# Shaping a nanobody against a helix-turn-helix protein

The nanobody covered a largely helical surface of its target, a helix-turn-helix domain-containing protein from Lactobacillales. Tryptophan and leucines formed a greasy patch there, bordered by an aspartate and the end of the chain.

Target: MTEMKILLSDDQMGIISTQLSDLITSEIEKIKTQENLQHRYMNKKQTCNYLQVSNNTLDGWIKDGLPLIQIHGSNRYDRIAIDQWLASLAK

Starting nanobody: QVQLQESGGGLVQPGGSLRLSCAASGSISNVYATGWYRQAPGKQREPVAISLRSGGAVYAEPVKGRFTISRDNAQNKVYLQMNSLKPEDTAVYYCWLRREGEEYASWGQGTQVTVSS

Predicted starting complex, target first:
Amino acid sequence: MTEMKILLSDDQMGIISTQLSDLITSEIEKIKTQENLQHRYMNKKQTCNYLQVSNNTLDGWIKDGLPLIQIHGSNRYDRIAIDQWLASLAK
Amino acid sequence: QVQLQESGGGLVQPGGSLRLSCAASGSISNVYATGWYRQAPGKQREPVAISLRSGGAVYAEPVKGRFTISRDNAQNKVYLQMNSLKPEDTAVYYCWLRREGEEYASWGQGTQVTVSS
């Protein structure tokens, strides 16, 4: 279940998005009882755990172009944007 | 533009190991990112591992703890060490790399890995 979206190309995302919308619609209604959203927007610790890298490695990836969002001096990390950036490296 | 050639694939029993090699036609010391994709019969090509120049690697969930990407800049090679192989790992494995400043990655032709029970 877990990792298809991390590594999808833009073209593959289009194909999968269409087929997933039908399947996901029924599952999303069930999931509304709710997890805390560690799924899309993350802090730095969560991002290191998601990518399985150290703080120093993540700092290097930020210098290499890993996307982040700065709000009032704190950083937030959009998991979807990171997955798209990783997939774009192989384009 | 660098040319890539994979080798090291083959037939292996479940639980076995293989080391894939990806030979580059030029220097890889300026590689920005490199990685491996695989494509099983009837499936879309999927990523396996990504390594960036600043260190570290990202692995697809089904291969975490079993596969390791590495590179040897002196020999212009990228490797994928595959341990504890499963039938689900059967696929054609492709290496890719992207040197700094290049708009597109270079891709190899692929090497077949077959894990038969």

All structures and outcomes here came from computed predictions rather than measurements. Numbering is sequential along each chain, with no antibody scheme. Each design was built on, and compared with, the best so far, called the parent.

## 1. I50F and V58I

In the binder's CDR2 loop, I50 rested against target L86, and V58 against target W61 and L86. With both replaced, the design scored below the parent. No reliable pose emerged. Both new side chains were larger and may have fitted poorly around L86, but their effects could not be separated.

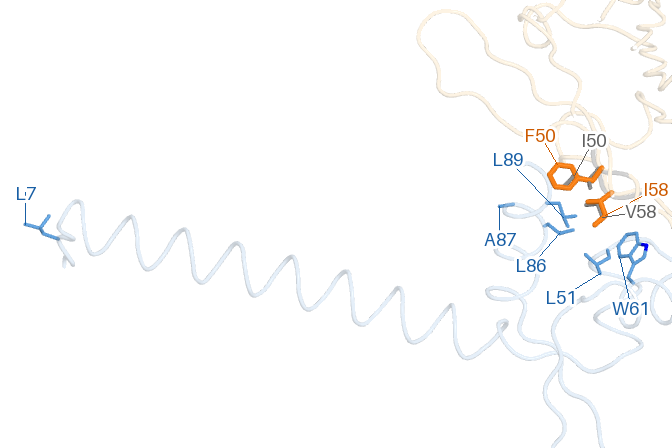
I50F and V58I near target W61 and L86, with old side chains gray, new ones orange and target residues blue. Dashes in these pictures mark polar contacts in a single prediction; the text goes by what most predictions agree on, which may be fewer bonds.

## 2. A33G and G56K

Binder A33, in CDR1, touched target L89, while G56, in CDR2, only grazed target T57 and W61. The predicted effect was strongly negative, and the binder's placement became uncertain. Losing a methyl group or crowding CDR2 with lysine could each have contributed.

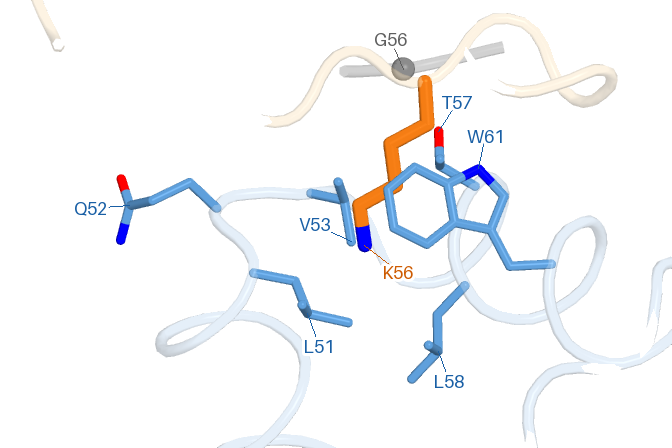
G56K laid onto the parent's pose, near target T57 and W61.

## 3. Y104P

The binder's CDR3 tyrosine lay against target K91. Proline scored about level with the parent and was not kept. It hardly reached K91, but binder R98 gained a hydrogen bond to that residue's backbone. Either the ring mattered little or the new bond compensated.

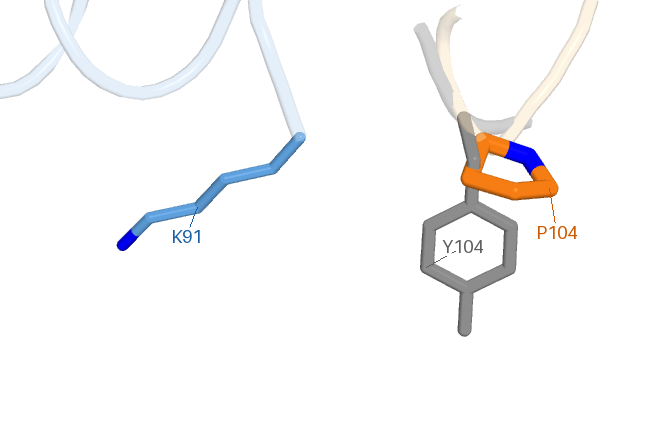
Y104P beside target K91.

## 4. G56L

Leucine alone replaced the binder glycine that skimmed target T57 and W61. The modelled interaction got much weaker, with no dependable pose. Glycine fits tight spaces and allows unusual backbone angles, and either property might have been needed here.

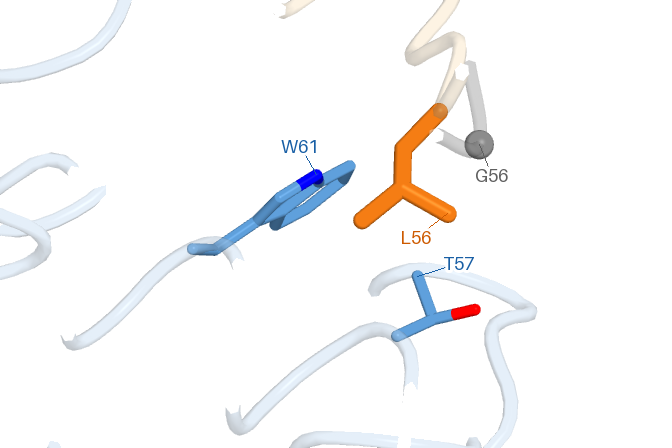
G56L near target T57 and W61.

## 5. I50L and G55A

Binder I50 contacted target L86, and the backbone of binder G55 hydrogen-bonded to target W61. The pair scored below the parent and gave no trustworthy structure. Shifted branching at 50 or a less pliable turn at 55 might explain it.

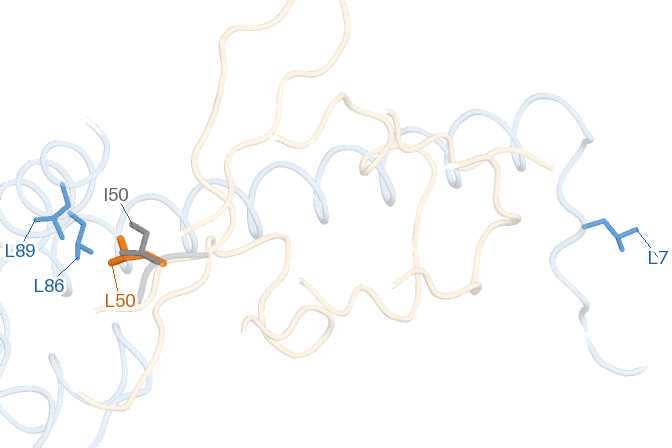
I50L near target L86 and L89.

## 6. Y32F and G56Q

Binder Y32, in CDR1, leaned on target D64 and L89 and hydrogen-bonded to the D64 backbone. G56 lay at the fringe of target T57 and W61. This design fell far below the parent, its pose unresolved. Earlier results made glutamine the likelier cause, though it was not isolated.

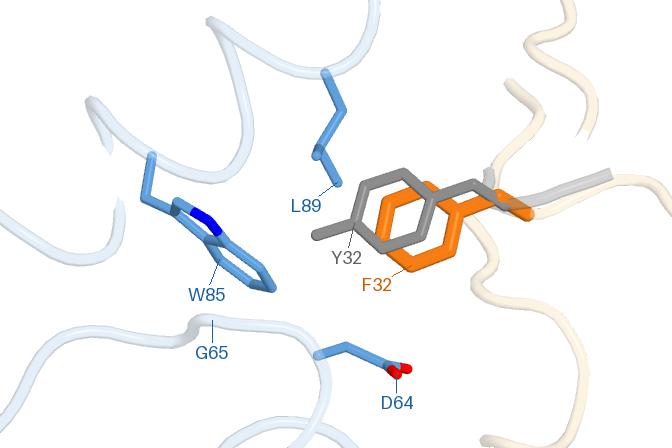
Y32F near target D64 and L89.

## 7. G56R

Arginine brought a long, positive side chain to the binder glycine beside target T57 and W61. The predicted effect was sharply negative. The complex could not be modelled confidently, suggesting that charge suited this spot no better than grease.

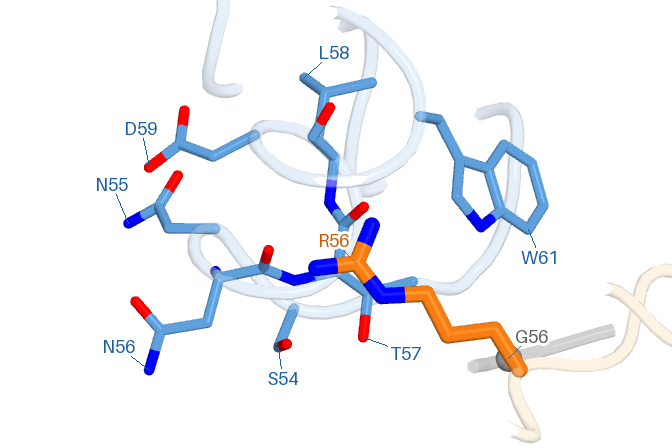
G56R laid onto the parent's pose, near target T57 and W61.

## 8. G56H

Histidine put a polar ring at the same lightly touching binder position, by target T57 and W61. It scored far below the parent, without a convincing pose. Such different side chains all faring badly pointed to a need for glycine's size or flexibility.

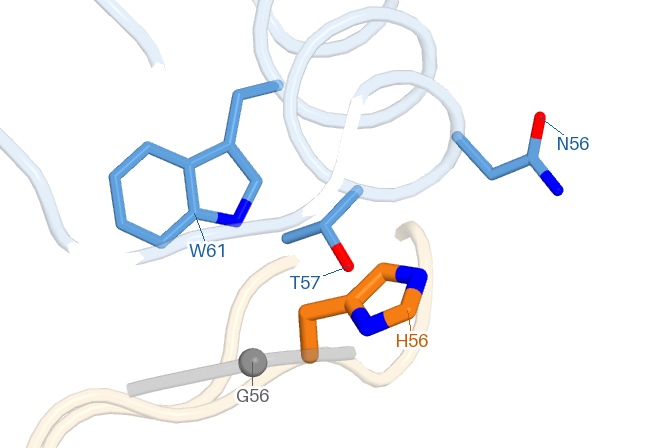
G56H near target N56, T57 and W61.

## 9. L52Y

Binder L52, in CDR2, nestled among target W61, W85 and L89. Tyrosine made the modelled interaction much weaker and left the pose in doubt. A rigid ring with a polar tip was probably too much for this hydrophobic hollow.

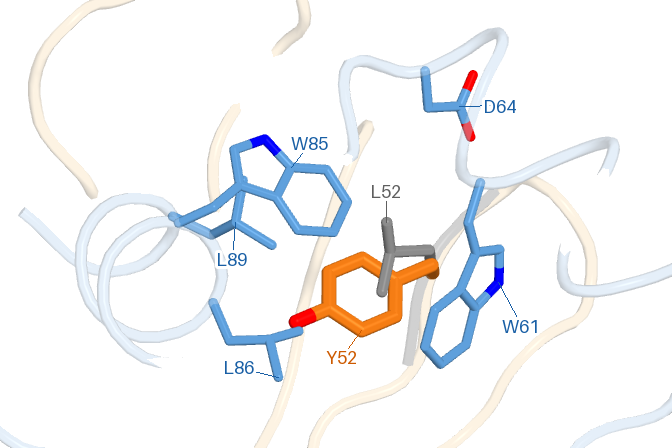
L52Y laid onto the parent's pose, among target W61, W85 and L89.

## 10. Y32F and V58Y

Binder Y32 had packing against target D64 and L89 plus a hydrogen bond to the D64 backbone, while V58 met target W61 and L86. The design scored above the parent and took its place. F32 lost the hydrogen bond but kept the packing, and Y58 extended its contacts to target L51. Broader coverage may have helped, although neither replacement was tested alone.

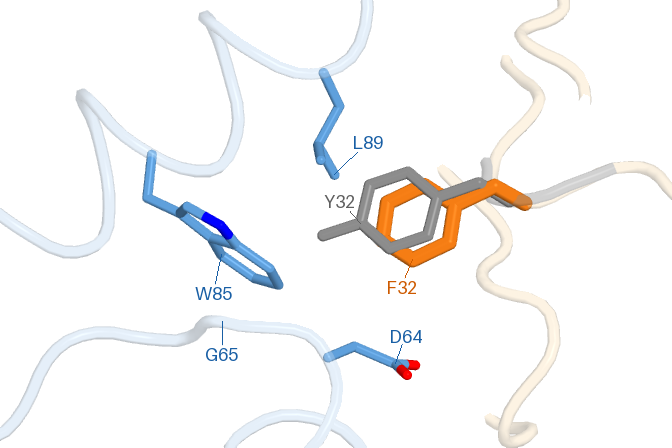
Y32F beside target D64, W85 and L89.

## 11. W96I

The binder's CDR3 tryptophan covered target L89 and A90. With isoleucine the predicted effect was heavily negative, and no firm pose remained. A smaller, branched side chain presumably could not stand in for the broad indole face.

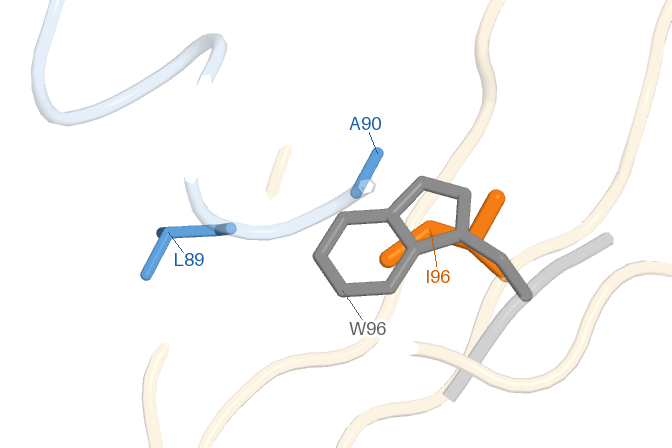
W96I near target L89 and A90.

## 12. F32W

Binder F32 sat against target D64 and L89. Tryptophan scored below the parent. It kept both contacts, and binder R98 gained a hydrogen bond to the L89 backbone, but binder Y58 lost touch with target L51. The larger ring may have nudged the binder out of position.

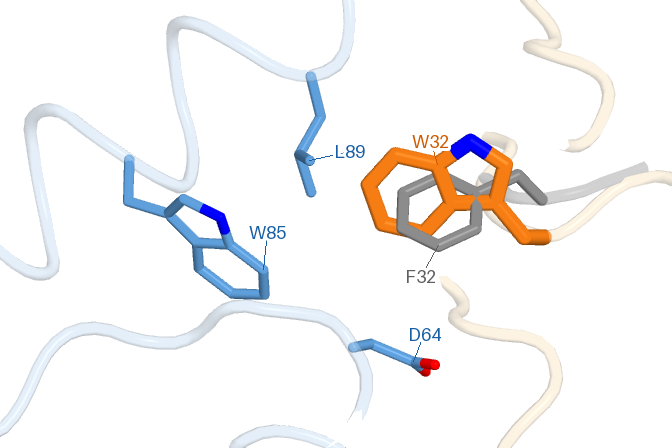
F32W beside target D64, W85 and L89.

## 13. L52M

Methionine replaced the binder leucine lodged among target W61, W85 and L89. The modelled interaction got stronger, and this design became the parent. M52 retained all three partners and also reached target D64. Its slender, flexible chain could probably follow a hollow that tyrosine's ring could not.

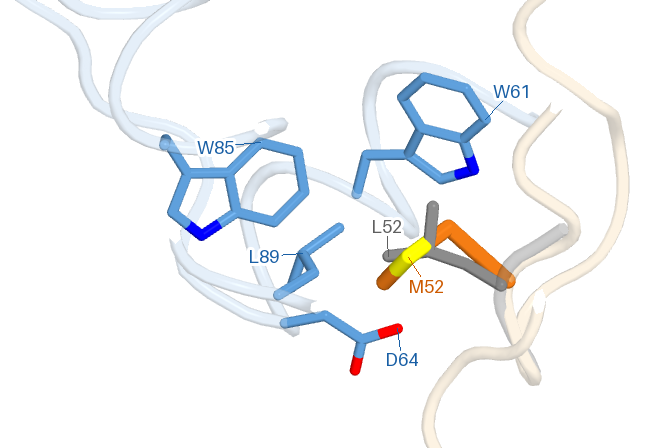
L52M among target W61, D64, W85 and L89.

## 14. F32L and Y58V

In the parent, binder F32 touched target D64 and L89, and Y58 touched target W61 and L86. The predicted effect was roughly neutral, so the parent stayed. V58 held both contacts, while L32 kept only D64. Binder M52 lost target D64, and the binder's framework K64 lost a hydrogen bond to the backbone of target Y50. The contacts did not explain the tie, but neither ring seemed essential with M52 present.

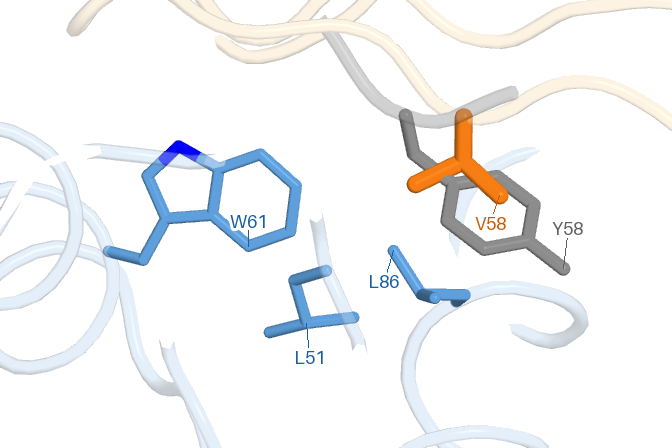
Y58V near target L51, W61 and L86.

## 15. S54W

Binder S54, in CDR2, sat against target G60 and hydrogen-bonded to target D64. Tryptophan scored far below the parent. It packed against G60, W61 and D64 and hydrogen-bonded to D64 and the G60 backbone, yet binder M52 and R53 both lost their packing against D64. Its bulk may have displaced its neighbours, outweighing its own added contacts.

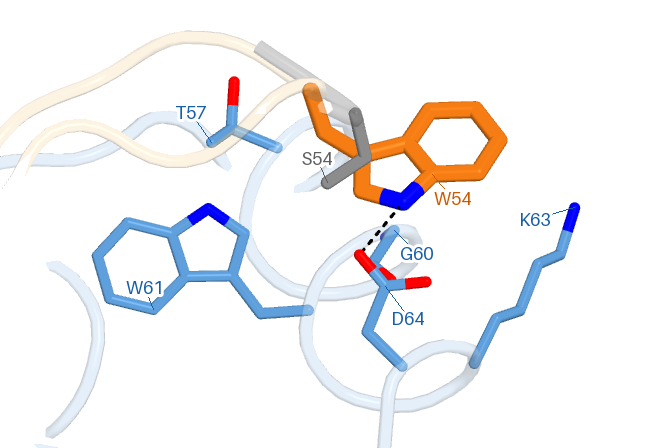
S54W beside target G60, W61 and D64.

## 16. A57I and Y58F

Binder A57, in CDR2, brushed target L51, V53 and W61, while Y58 pressed on W61 and L86. The modelled interaction got weaker. I57 only skimmed V53 and W61, and F58 was left grazing L51 and W61. Looser packing at 58 was a plausible cause, but either replacement could have produced it.

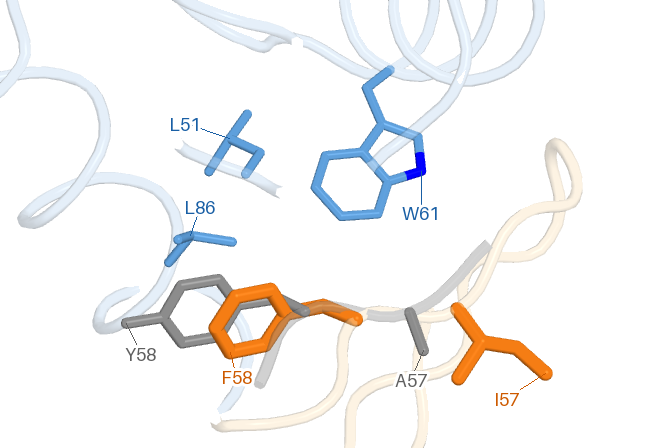
A57I and Y58F near target L51, W61 and L86.

## 17. R53G

Binder R53, in CDR2, lay against target D64 and formed a salt bridge with it. Glycine scored above the parent and was kept. G53 made no lasting target contact, and binder S54 no longer packed against target G60. The contacts did not explain the gain. Perhaps glycine relaxed the loop, and exposed salt bridges often contribute little.

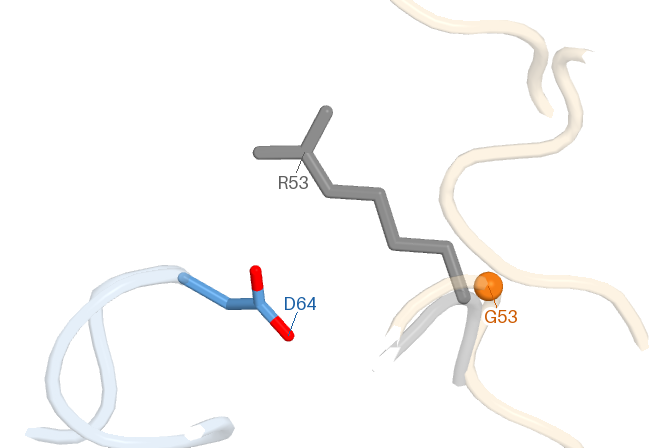
R53G beside target D64.

## What this target wants from a binder

The best design carried Y32F, L52M, R53G and V58Y. It scored far above the starting nanobody and had a confidently predicted interface.

Final nanobody: QVQLQESGGGLVQPGGSLRLSCAASGSISNVFATGWYRQAPGKQREPVAISMGSGGAYYAEPVKGRFTISRDNAQNKVYLQMNSLKPEDTAVYYCWLRREGEEYASWGQGTQVTVSS

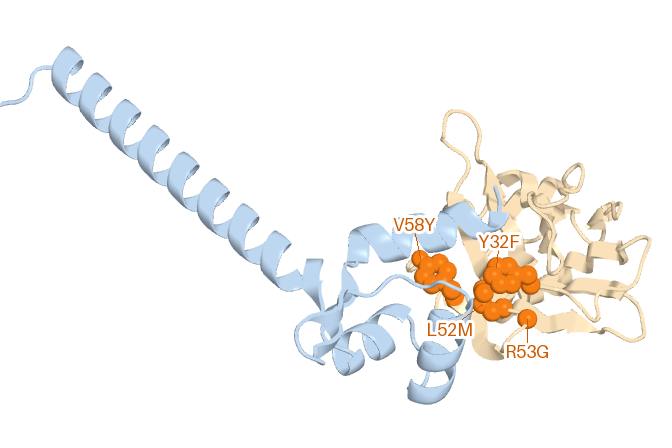
The final complex, with the target pale blue, the binder pale orange and side chains that differ from the start as orange spheres.

The predictions favored well-fitted hydrophobic side chains over target W61, W85, L86 and L89. Flexible methionine was preferred at binder 52, and broad tryptophan at 96, over target L89 and A90. Binder F32, A33, I50 and Y58 completed the patch, although leucine at 32 with valine at 58 did about as well.

They also favored small residues through CDR2: glycine at 53 and 56, S54 hydrogen-bonding to target D64, and G55 bonding to target W61 through its backbone. At the target's tail, binder Y37, A105 and W107 lay against A90, and binder R98, A105 and W107 hydrogen-bonded to the target backbone. These were never varied, so their importance remained untested.

The replacements to avoid, by these predictions, were bulky side chains at binder 56, tyrosine at 52, tryptophan at 32 or 54, and isoleucine at 96. The salt bridge to target D64 was dispensable, and extra contacts did not guarantee a stronger modelled interaction.